# Side-chain substitutions in a minibinder against an MmcB-related protein

The starting design was a 65-residue minibinder modelled against a DNA repair protein MmcB-related protein from Rhodospirillales.

Target: MNVAGRPTCAAAHLVDRGPQRGATKLLIELGYRVLREFPLANGRRADVIGINDRAAFVIAEVKSSLADFRSDGKWPAYVGYCDHFYFAVGPGFPVDVLPAEVGIIVADGYAGTVLRPAPLRALAAARRKALLVRFARTASSRLVAVTDEALLAAEPAP

Starting design: MNELYERFLKMFAEVYLMVRKIKNKRLRKIIQEALDVLLEEAKGGSEEEIEEGMEILERIARLVQ

A model of the two together, with the target as the first chain:
């Protein structure tokens, strides 16, 4: 804790979820309901996924450093599972290295803001339906786990 | 407070990108270090401190254009 009683960089070193937290807050402010660490049908997990009242999906993938981005060749696999795709990065991230065809959220643990809007790439109807079902089932299972762990002693839903 | 800090954060990110384009490596690093300090002060800052930070960001942006 620093003098102001706020977490320092050292205090946050164990789990640096700052950009994820700020991106989540931003997406909620924009009208999305959010799940984190969301399993996609292709076997990957989206850092942040949101759905709004028009069944539009957004994914935000957190990159903590340039090395993190450069070592990740798999990010294109997320683009086909959302209508809007963002990288979410901290304020000092070198955003000019990020691909021009995706959105950019700049965020820390306190807030998030859209630096570059994500272009719309509308999901096909079949994939949208599958994502709706997967999102609903995932949310339901996680809600039960928070409220009654004994009901989920068996393995979580698909 | 969140809305004011969100405005600061966007301005900070925009100025940081401008500063990255400075060709003089030594000058670029000095300004980036100043920006890092400015960000840390804004995180714990009052509305006055955040507004002062935005004024400083505006001045940096004018200098590096």
């Amino acid at each position: 804790m620093n003098v102001a009683g706020r977490p320092t960089c050292a205090a946050a070193h164990l789990v640096d979820r700052g950009p994820q937290r700020g991106a989540t807050k931003l997406l909620i402010e924009l009208g999305y309901r959010v799940l984190r660490e969301f399993p996609l049908a292709n076997g990957r997990r989206a850092d942040v996924i949101g759905i709004n009242d028009r069944a539009a999906f957004v994914i935000a993938e957190v990159k903590s450093s340039l090395a993190d981005f450069r070592s990740d060749g798999k990010w294109p696999a997320y683009v086909g599972y959302c209508d809007h795709f963002y990288f979410a990065v901290g304020p000092g991230f070198p955003v000019d290295v990020l691909p021009a065809e995706v959105g950019i959220i700049v965020a820390d643990g306190y807030a998030g803001t859209v630096l570059r809007p994500a272009p719309l790439r509308a999901l096909a109807a079949a994939r949208r339906k599958a994502l709706l079902v997967r999102f609903a089932r995932t949310a339901s299972s996680r809600l039960v786990a928070v409220t009654d762990e004994a009901l989920l002693a068996a393995e979580p839903a698909p | 407070m969140n809305e004011l800090y969100e405005r600061f954060l966007k301005m900070f990110a925009e100025v940081y990108l401008m500063v990255r384009k400075i060709k003089n490596k030594r000058l670029r690093k000095i300004i980036q270090e100043a920006l890092d300090v400015l960000l840390e002060e804004a995180k714990g800052g009052s509305e006055e401190e955040i507004e002062e930070g935005m004024e400083i960001l505006e001045r940096i942006a004018r200098l590096v254009q």

The binder's first helix lay across target strands bearing Val106, Asp108, Thr113 and Leu115, and reached the loop from Pro91 to Pro94 and the adjoining Val95 and Asp96. The binder's Leu39, in the second helix, also touched the target's Pro91, while its Lys43, in a loop, rested on the target's Tyr110.

All structures and binding effects here were predicted from computer models, not measured. Each step altered the binder and was compared with the reference, the best design up to that point.

## Step 1: Valine in place of Tyr16, leucine in place of Arg20, glutamine in place of Gly44

Tyr16 lay against the target's Gly92, Arg20 met its Pro94 and formed a salt bridge with Asp96, and Gly44 grazed its Arg6. The combination was predicted to be strongly deleterious. No reliable binding arrangement emerged; losing the salt bridge may have contributed, but the substitutions could not be judged separately.

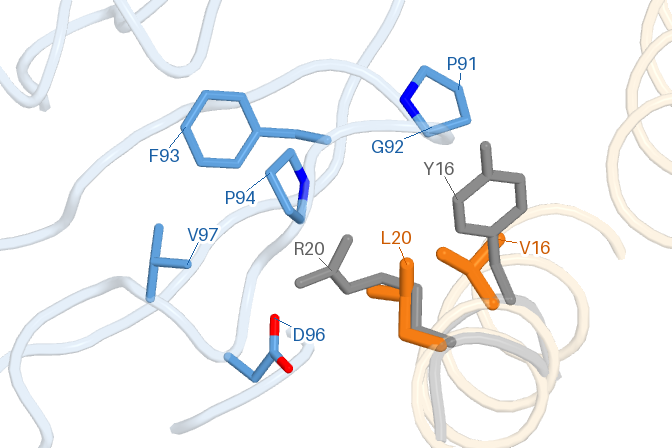
Leucine in place of Arg20 and valine in place of Tyr16, overlaid on the earlier pose near target Gly92, Pro94 and Asp96, with old side chains gray, new ones orange and target residues blue. The close-ups each come from a single predicted structure, whose polar contacts are dashed; the discussion ignores those that don't recur across predictions.

## Step 2: Serine in place of Glu6

Glu6, in the first helix, sat near the target's Glu29. The modelled interaction got stronger, and the variant became the reference. Serine hydrogen-bonded to the backbone of target Gly112 and probably also relieved repulsion between the negative charges.

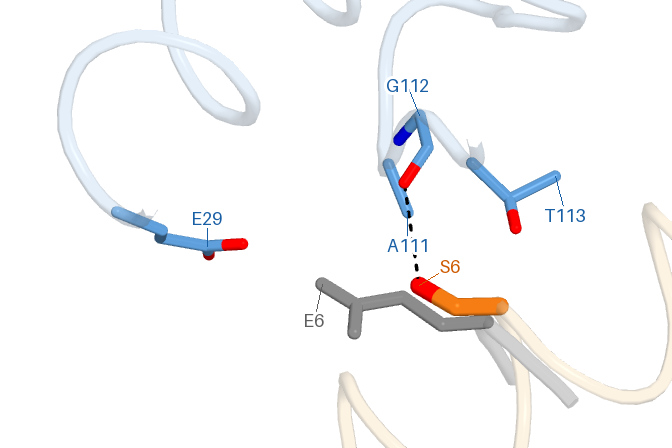
Serine in place of Glu6, near target Glu29 and Gly112.

## Step 3: Lysine in place of Ser6, asparagine in place of Tyr16

Ser6 bonded to the target's Gly112, and Tyr16 covered its Gly92. This pair was predicted to be beneficial and was carried forward. Lys6 formed a salt bridge with target Glu29 and lay along Gly112 and Thr113, while Asn16 added a hydrogen bond to the Gly92 backbone. Either could explain the gain, which came although binder Ala13 lost touch with target Leu115.

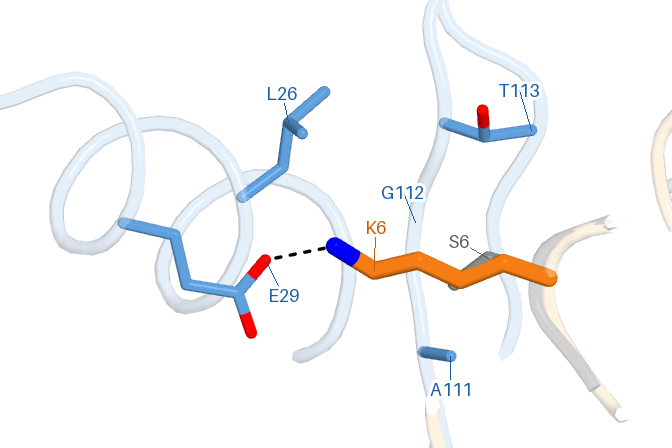
Lysine in place of Ser6, near target Glu29, Gly112 and Thr113.

## Step 4: Phenylalanine in place of Ala13

Ala13, midway along the first helix, rested on the target's Val106. Predicted binding became much weaker. The ring reached target Pro91 and Val95 as well, but probably crowded a spot where the helix needed to lie close.

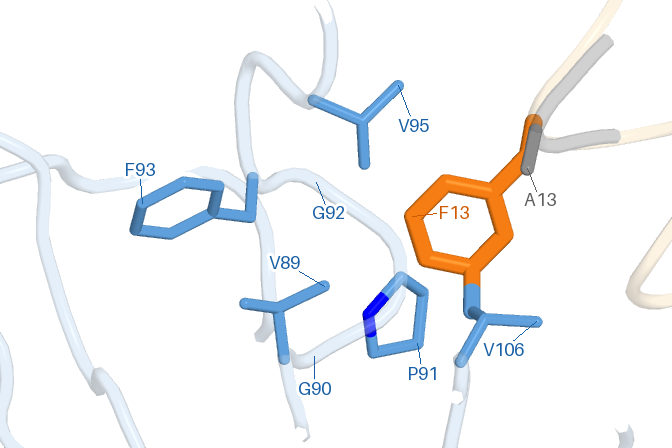
Phenylalanine in place of Ala13, among target Pro91, Val95 and Val106.

## Step 5: Phenylalanine in place of Ala13, asparagine in place of Leu17

Ala13 touched the target's Val106, and Leu17, a turn away, its Asp96. Together the substitutions were predicted to be deleterious. Phe13 spread across a hydrophobic patch including target Val89, Phe93 and Leu115, and Asn17 bonded to the Phe93 and Val95 backbone, but binder Asn16 lost its bond to Gly92. The penalty was milder than with phenylalanine alone, suggesting that asparagine partly accommodated the ring.

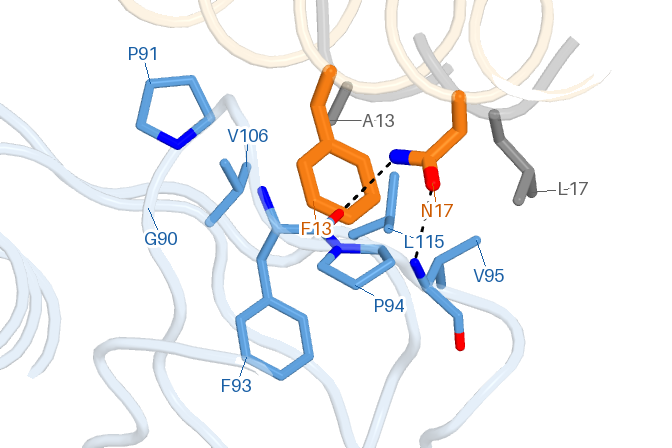
Phenylalanine in place of Ala13 and asparagine in place of Leu17, near target Phe93, Val95 and Val106.

## Step 6: Leucine in place of Glu14

Glu14 leaned on the target's Leu115. The substitution strengthened the modelled interaction and was kept. Leucine touched the same residue, presumably giving that nonpolar side chain a better partner than a carboxylate.

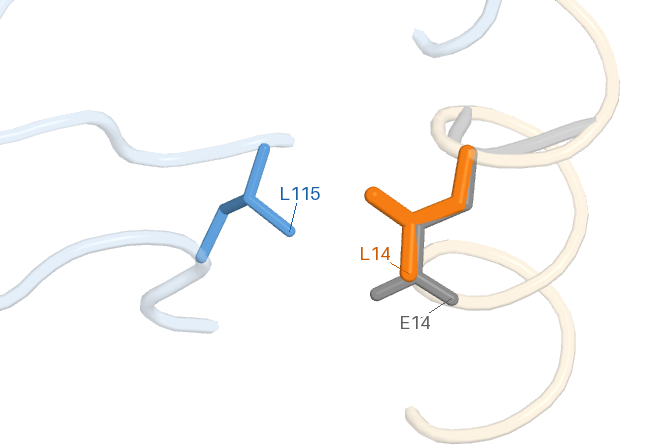
Leucine in place of Glu14 beside target Leu115, with the old binder overlaid on the new pose.

## Step 7: Phenylalanine in place of Ala13, asparagine in place of Leu17

In the reference containing Leu14, Ala13 still met the target's Val106, while Leu17 touched its Pro94, Val95 and Asp96. The modelled interaction got weaker. The new residues made the same contacts as in step 5, Asn16 again lost its backbone bond, and binder Lys6 and Leu9 changed their packing, consistent with the ring disturbing the helix's fit.

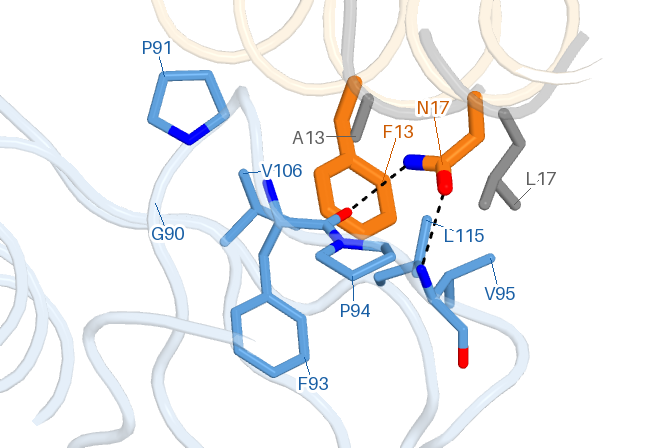
Phenylalanine in place of Ala13 and asparagine in place of Leu17, near target Pro91, Val95 and Leu115.

## Step 8: Phenylalanine in place of Ala13

This time the alanine facing target Val106 was replaced alone, with Leu14 present. The predicted effect was severely deleterious. Although the ring made broad hydrophobic contact and binder Arg20 gained a salt bridge to target Asp96, binder Asn16 and Leu17 lost packing on Gly92 and Asp96, respectively. Excess bulk remained the likeliest cause.

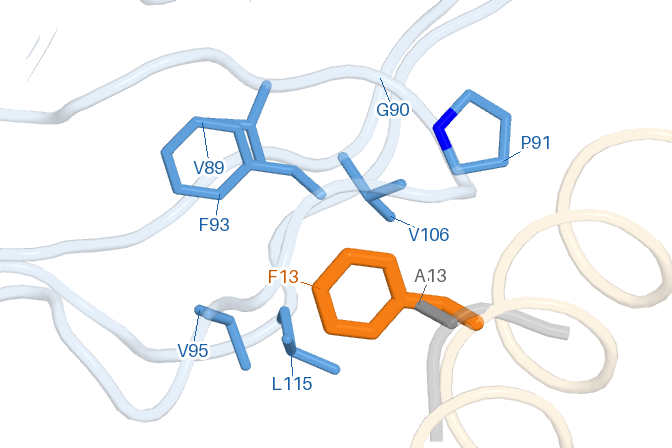
Phenylalanine in place of Ala13, near target Val89, Val106 and Leu115.

## Step 9: Leucine in place of Met11, asparagine in place of Leu17, glutamate in place of Gln32

Leu17 lay on the target's Pro94, Val95 and Asp96; neither Met11 nor the second helix's Gln32 made lasting target contact. The set was predicted to be beneficial and became the reference. Asn17 stayed against Val95 and Asp96, Glu32 reached target Arg6, and binder Lys21 gained a salt bridge with Asp96, while Leu11 remained outside the interface. Better charge pairing may have helped, though no substitution was isolated.

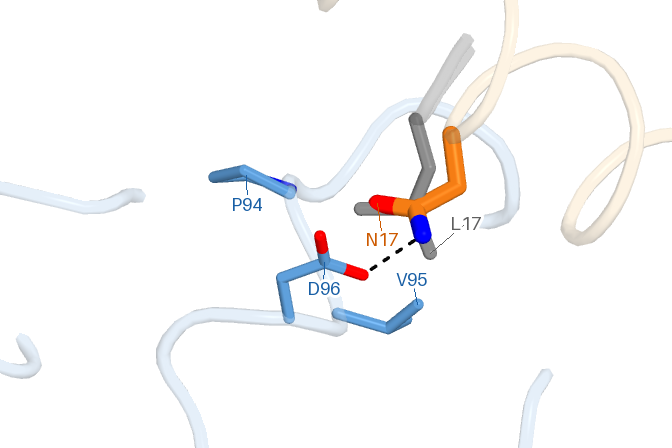
Asparagine in place of Leu17, beside target Pro94, Val95 and Asp96.

## Step 10: Leucine in place of Phe12, valine in place of Ile22, glycine in place of Leu39

Phe12 and Leu39 both pressed on the target's Ala4 and Pro91, whereas Ile22 sat in a loop without stable target contact. The modelled interaction got far weaker. The variant found no dependable pose, perhaps because shrinking both interface residues stripped their shared hydrophobic patch; glycine may also have destabilized the second helix.

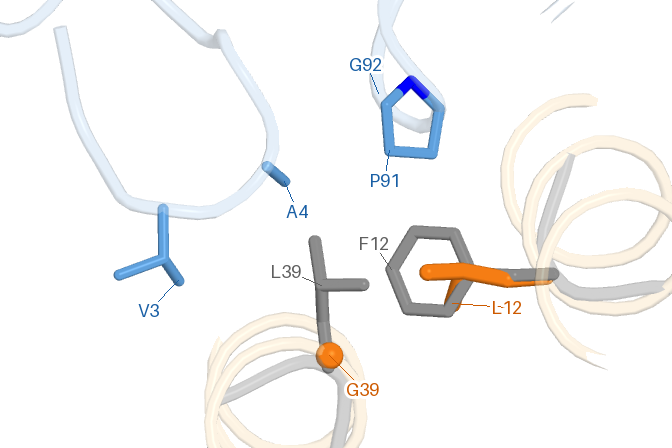
Leucine in place of Phe12 and glycine in place of Leu39, overlaid on the earlier pose near target Ala4 and Pro91.

## Step 11: Serine in place of Lys10, leucine in place of Phe12, tryptophan in place of Lys43

Lys10 lay on the target's Leu115, Phe12 on its Ala4 and Pro91, and Lys43 on its Tyr110, with a hydrogen bond to the Val3 backbone. The prediction was deleterious. Ser10 only brushed the target, Leu12 kept only Pro91, Trp43 kept only Tyr110, and binder Leu39 left Pro91. Any of these losses could have mattered.

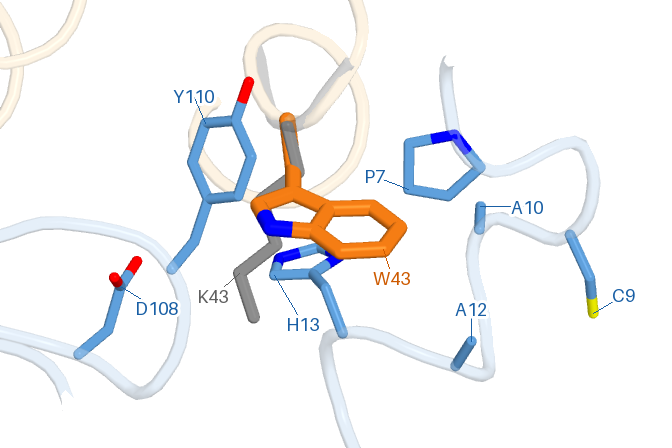
Tryptophan in place of Lys43 near target Asp108 and Tyr110, with the old binder overlaid on the new pose.

## Step 12: Histidine in place of Phe12

Phe12 covered the target's Ala4 and Pro91. Predicted binding fell sharply. Histidine scarcely reached Pro91, and the binder shifted, its Tyr5 leaving target Tyr110 and its Lys6 leaving Gly112. A smaller, polar ring apparently could not anchor this nonpolar patch.

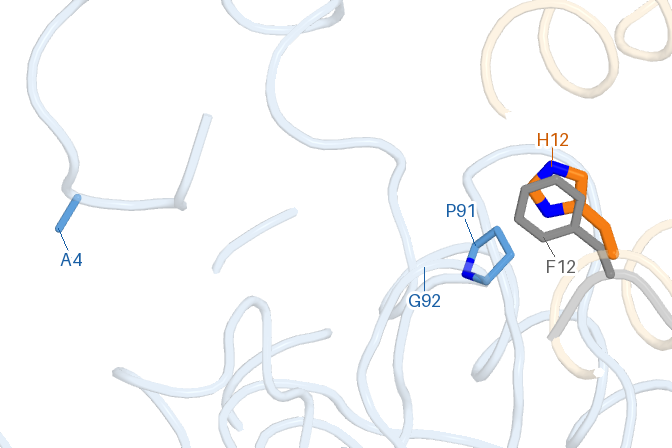
Histidine in place of Phe12, near target Ala4 and Pro91.

## Step 13: Glutamate in place of Lys10

Lys10 rested against the target's Leu115. This substitution was predicted to be highly deleterious. Glutamate merely skimmed target Thr113, Val114 and Leu115. Losing lysine's long hydrocarbon stem and reversing the charge may both have counted, though the contacts did not fully explain so large an effect.

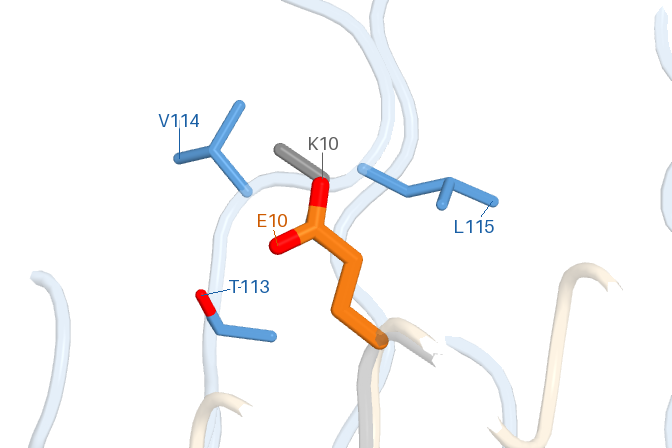
Glutamate in place of Lys10, beside target Thr113, Val114 and Leu115.

## Step 14: Asparagine in place of Glu32, histidine in place of Leu39, alanine in place of Glu40

Along the second helix, Glu32 met the target's Arg6, Leu39 its Ala4 and Pro91, and Glu40 grazed its Val3. The modelled interaction weakened. His39 kept Pro91 and bonded to target Asp108, and binder Lys10 bonded to the target's Val114 backbone. These gains seemingly failed to offset losing Ala4 and the contacts at positions 32 and 40.

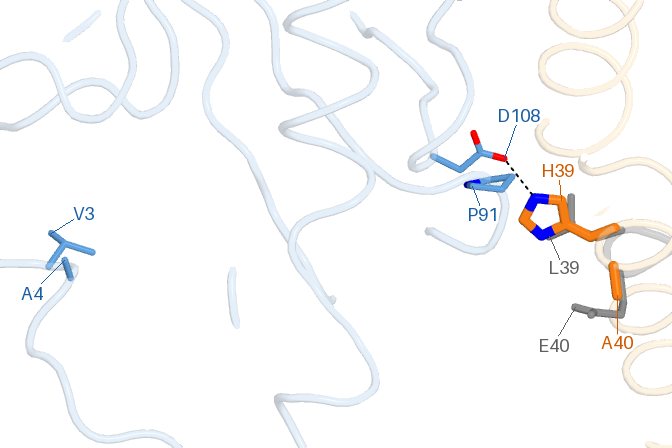
Histidine in place of Leu39 and alanine in place of Glu40, near target Val3, Pro91 and Asp108.

## Step 15: Asparagine in place of Leu39

Leu39 spanned the target's Ala4 and Pro91. On its own, this change was predicted to be deleterious. Asparagine hardly met Pro91, suggesting that the position needed nonpolar surface.

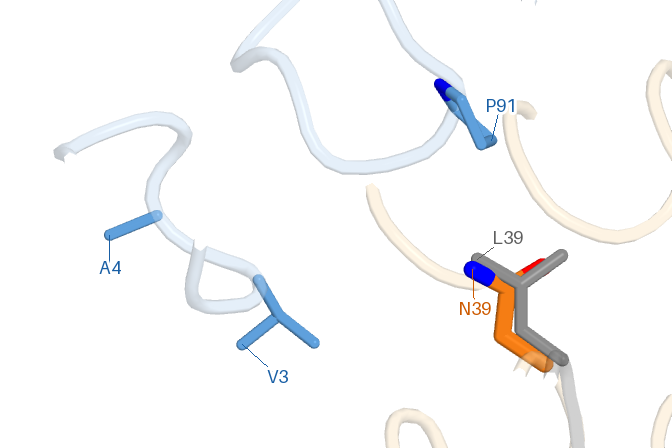
Asparagine in place of Leu39, near target Ala4 and Pro91.

## Step 16: Arginine in place of Lys10, glycine in place of Lys21, tyrosine in place of Lys43

Lys10 touched the target's Leu115, Lys21 paired with its Asp96, and Lys43 engaged its Val3 and Tyr110. Modelled binding got weaker. Arg10 kept Leu115 and added bonds to the target backbone, and Tyr43 lay on Asp108 and Tyr110. Losing the Asp96 salt bridge and the Val3 bond possibly outweighed these contacts.

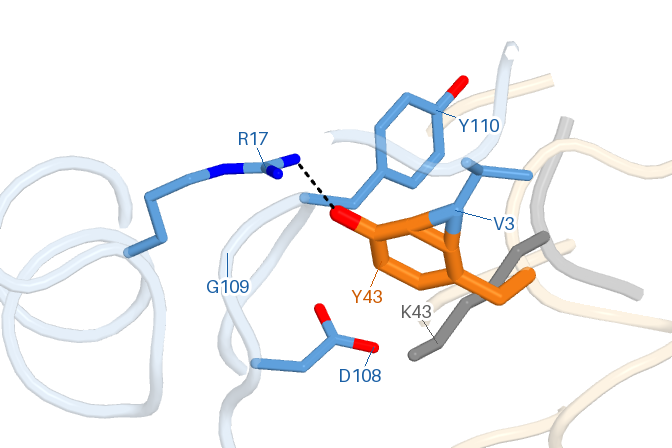
Tyrosine in place of Lys43, near target Val3, Asp108 and Tyr110.

## The final design

The best design came from step 9 and differed from the start by Lys6, Leu11, Leu14, Asn16, Asn17 and Glu32. Its interface was modelled with confidence, and its predicted binding was far stronger than the starting design's.

Final design: MNELYKRFLKLFALVNNMVRKIKNKRLRKIIEEALDVLLEEAKGGSEEEIEEGMEILERIARLVQ

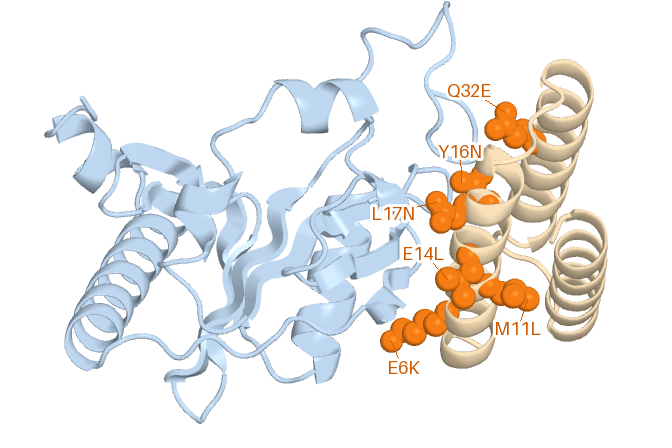
The final complex, with the target pale blue, the binder pale orange and side chains that differ from the start as orange spheres.

## What this target wants from a binder

The predictions favored hydrophobic cover for the target's Ala4 and Pro91, supplied by binder Phe12 and Leu39, and for its Leu115, supplied by binder Leu14 and the stem of Lys10. Between these patches, the small Ala13 suited target Val106. Binder Tyr5 and Leu9 also carried the interface around target Asp108 and Ala111, but were never varied.

Around that core, the favored designs matched charges: binder Lys6 with target Glu29, Lys21 with Asp96, and Glu32 and Asp36 with Arg6. They also placed binder Asn16 and Asn17 against target Gly92 to Asp96, and Lys43 against Val3 and Tyr110, although those choices were tested only in combinations.

The predictions disfavored glutamate at binder positions 6, 10 and 14, polar replacements at 12 and 39, and a bulky ring at 13, however much of the target that ring touched.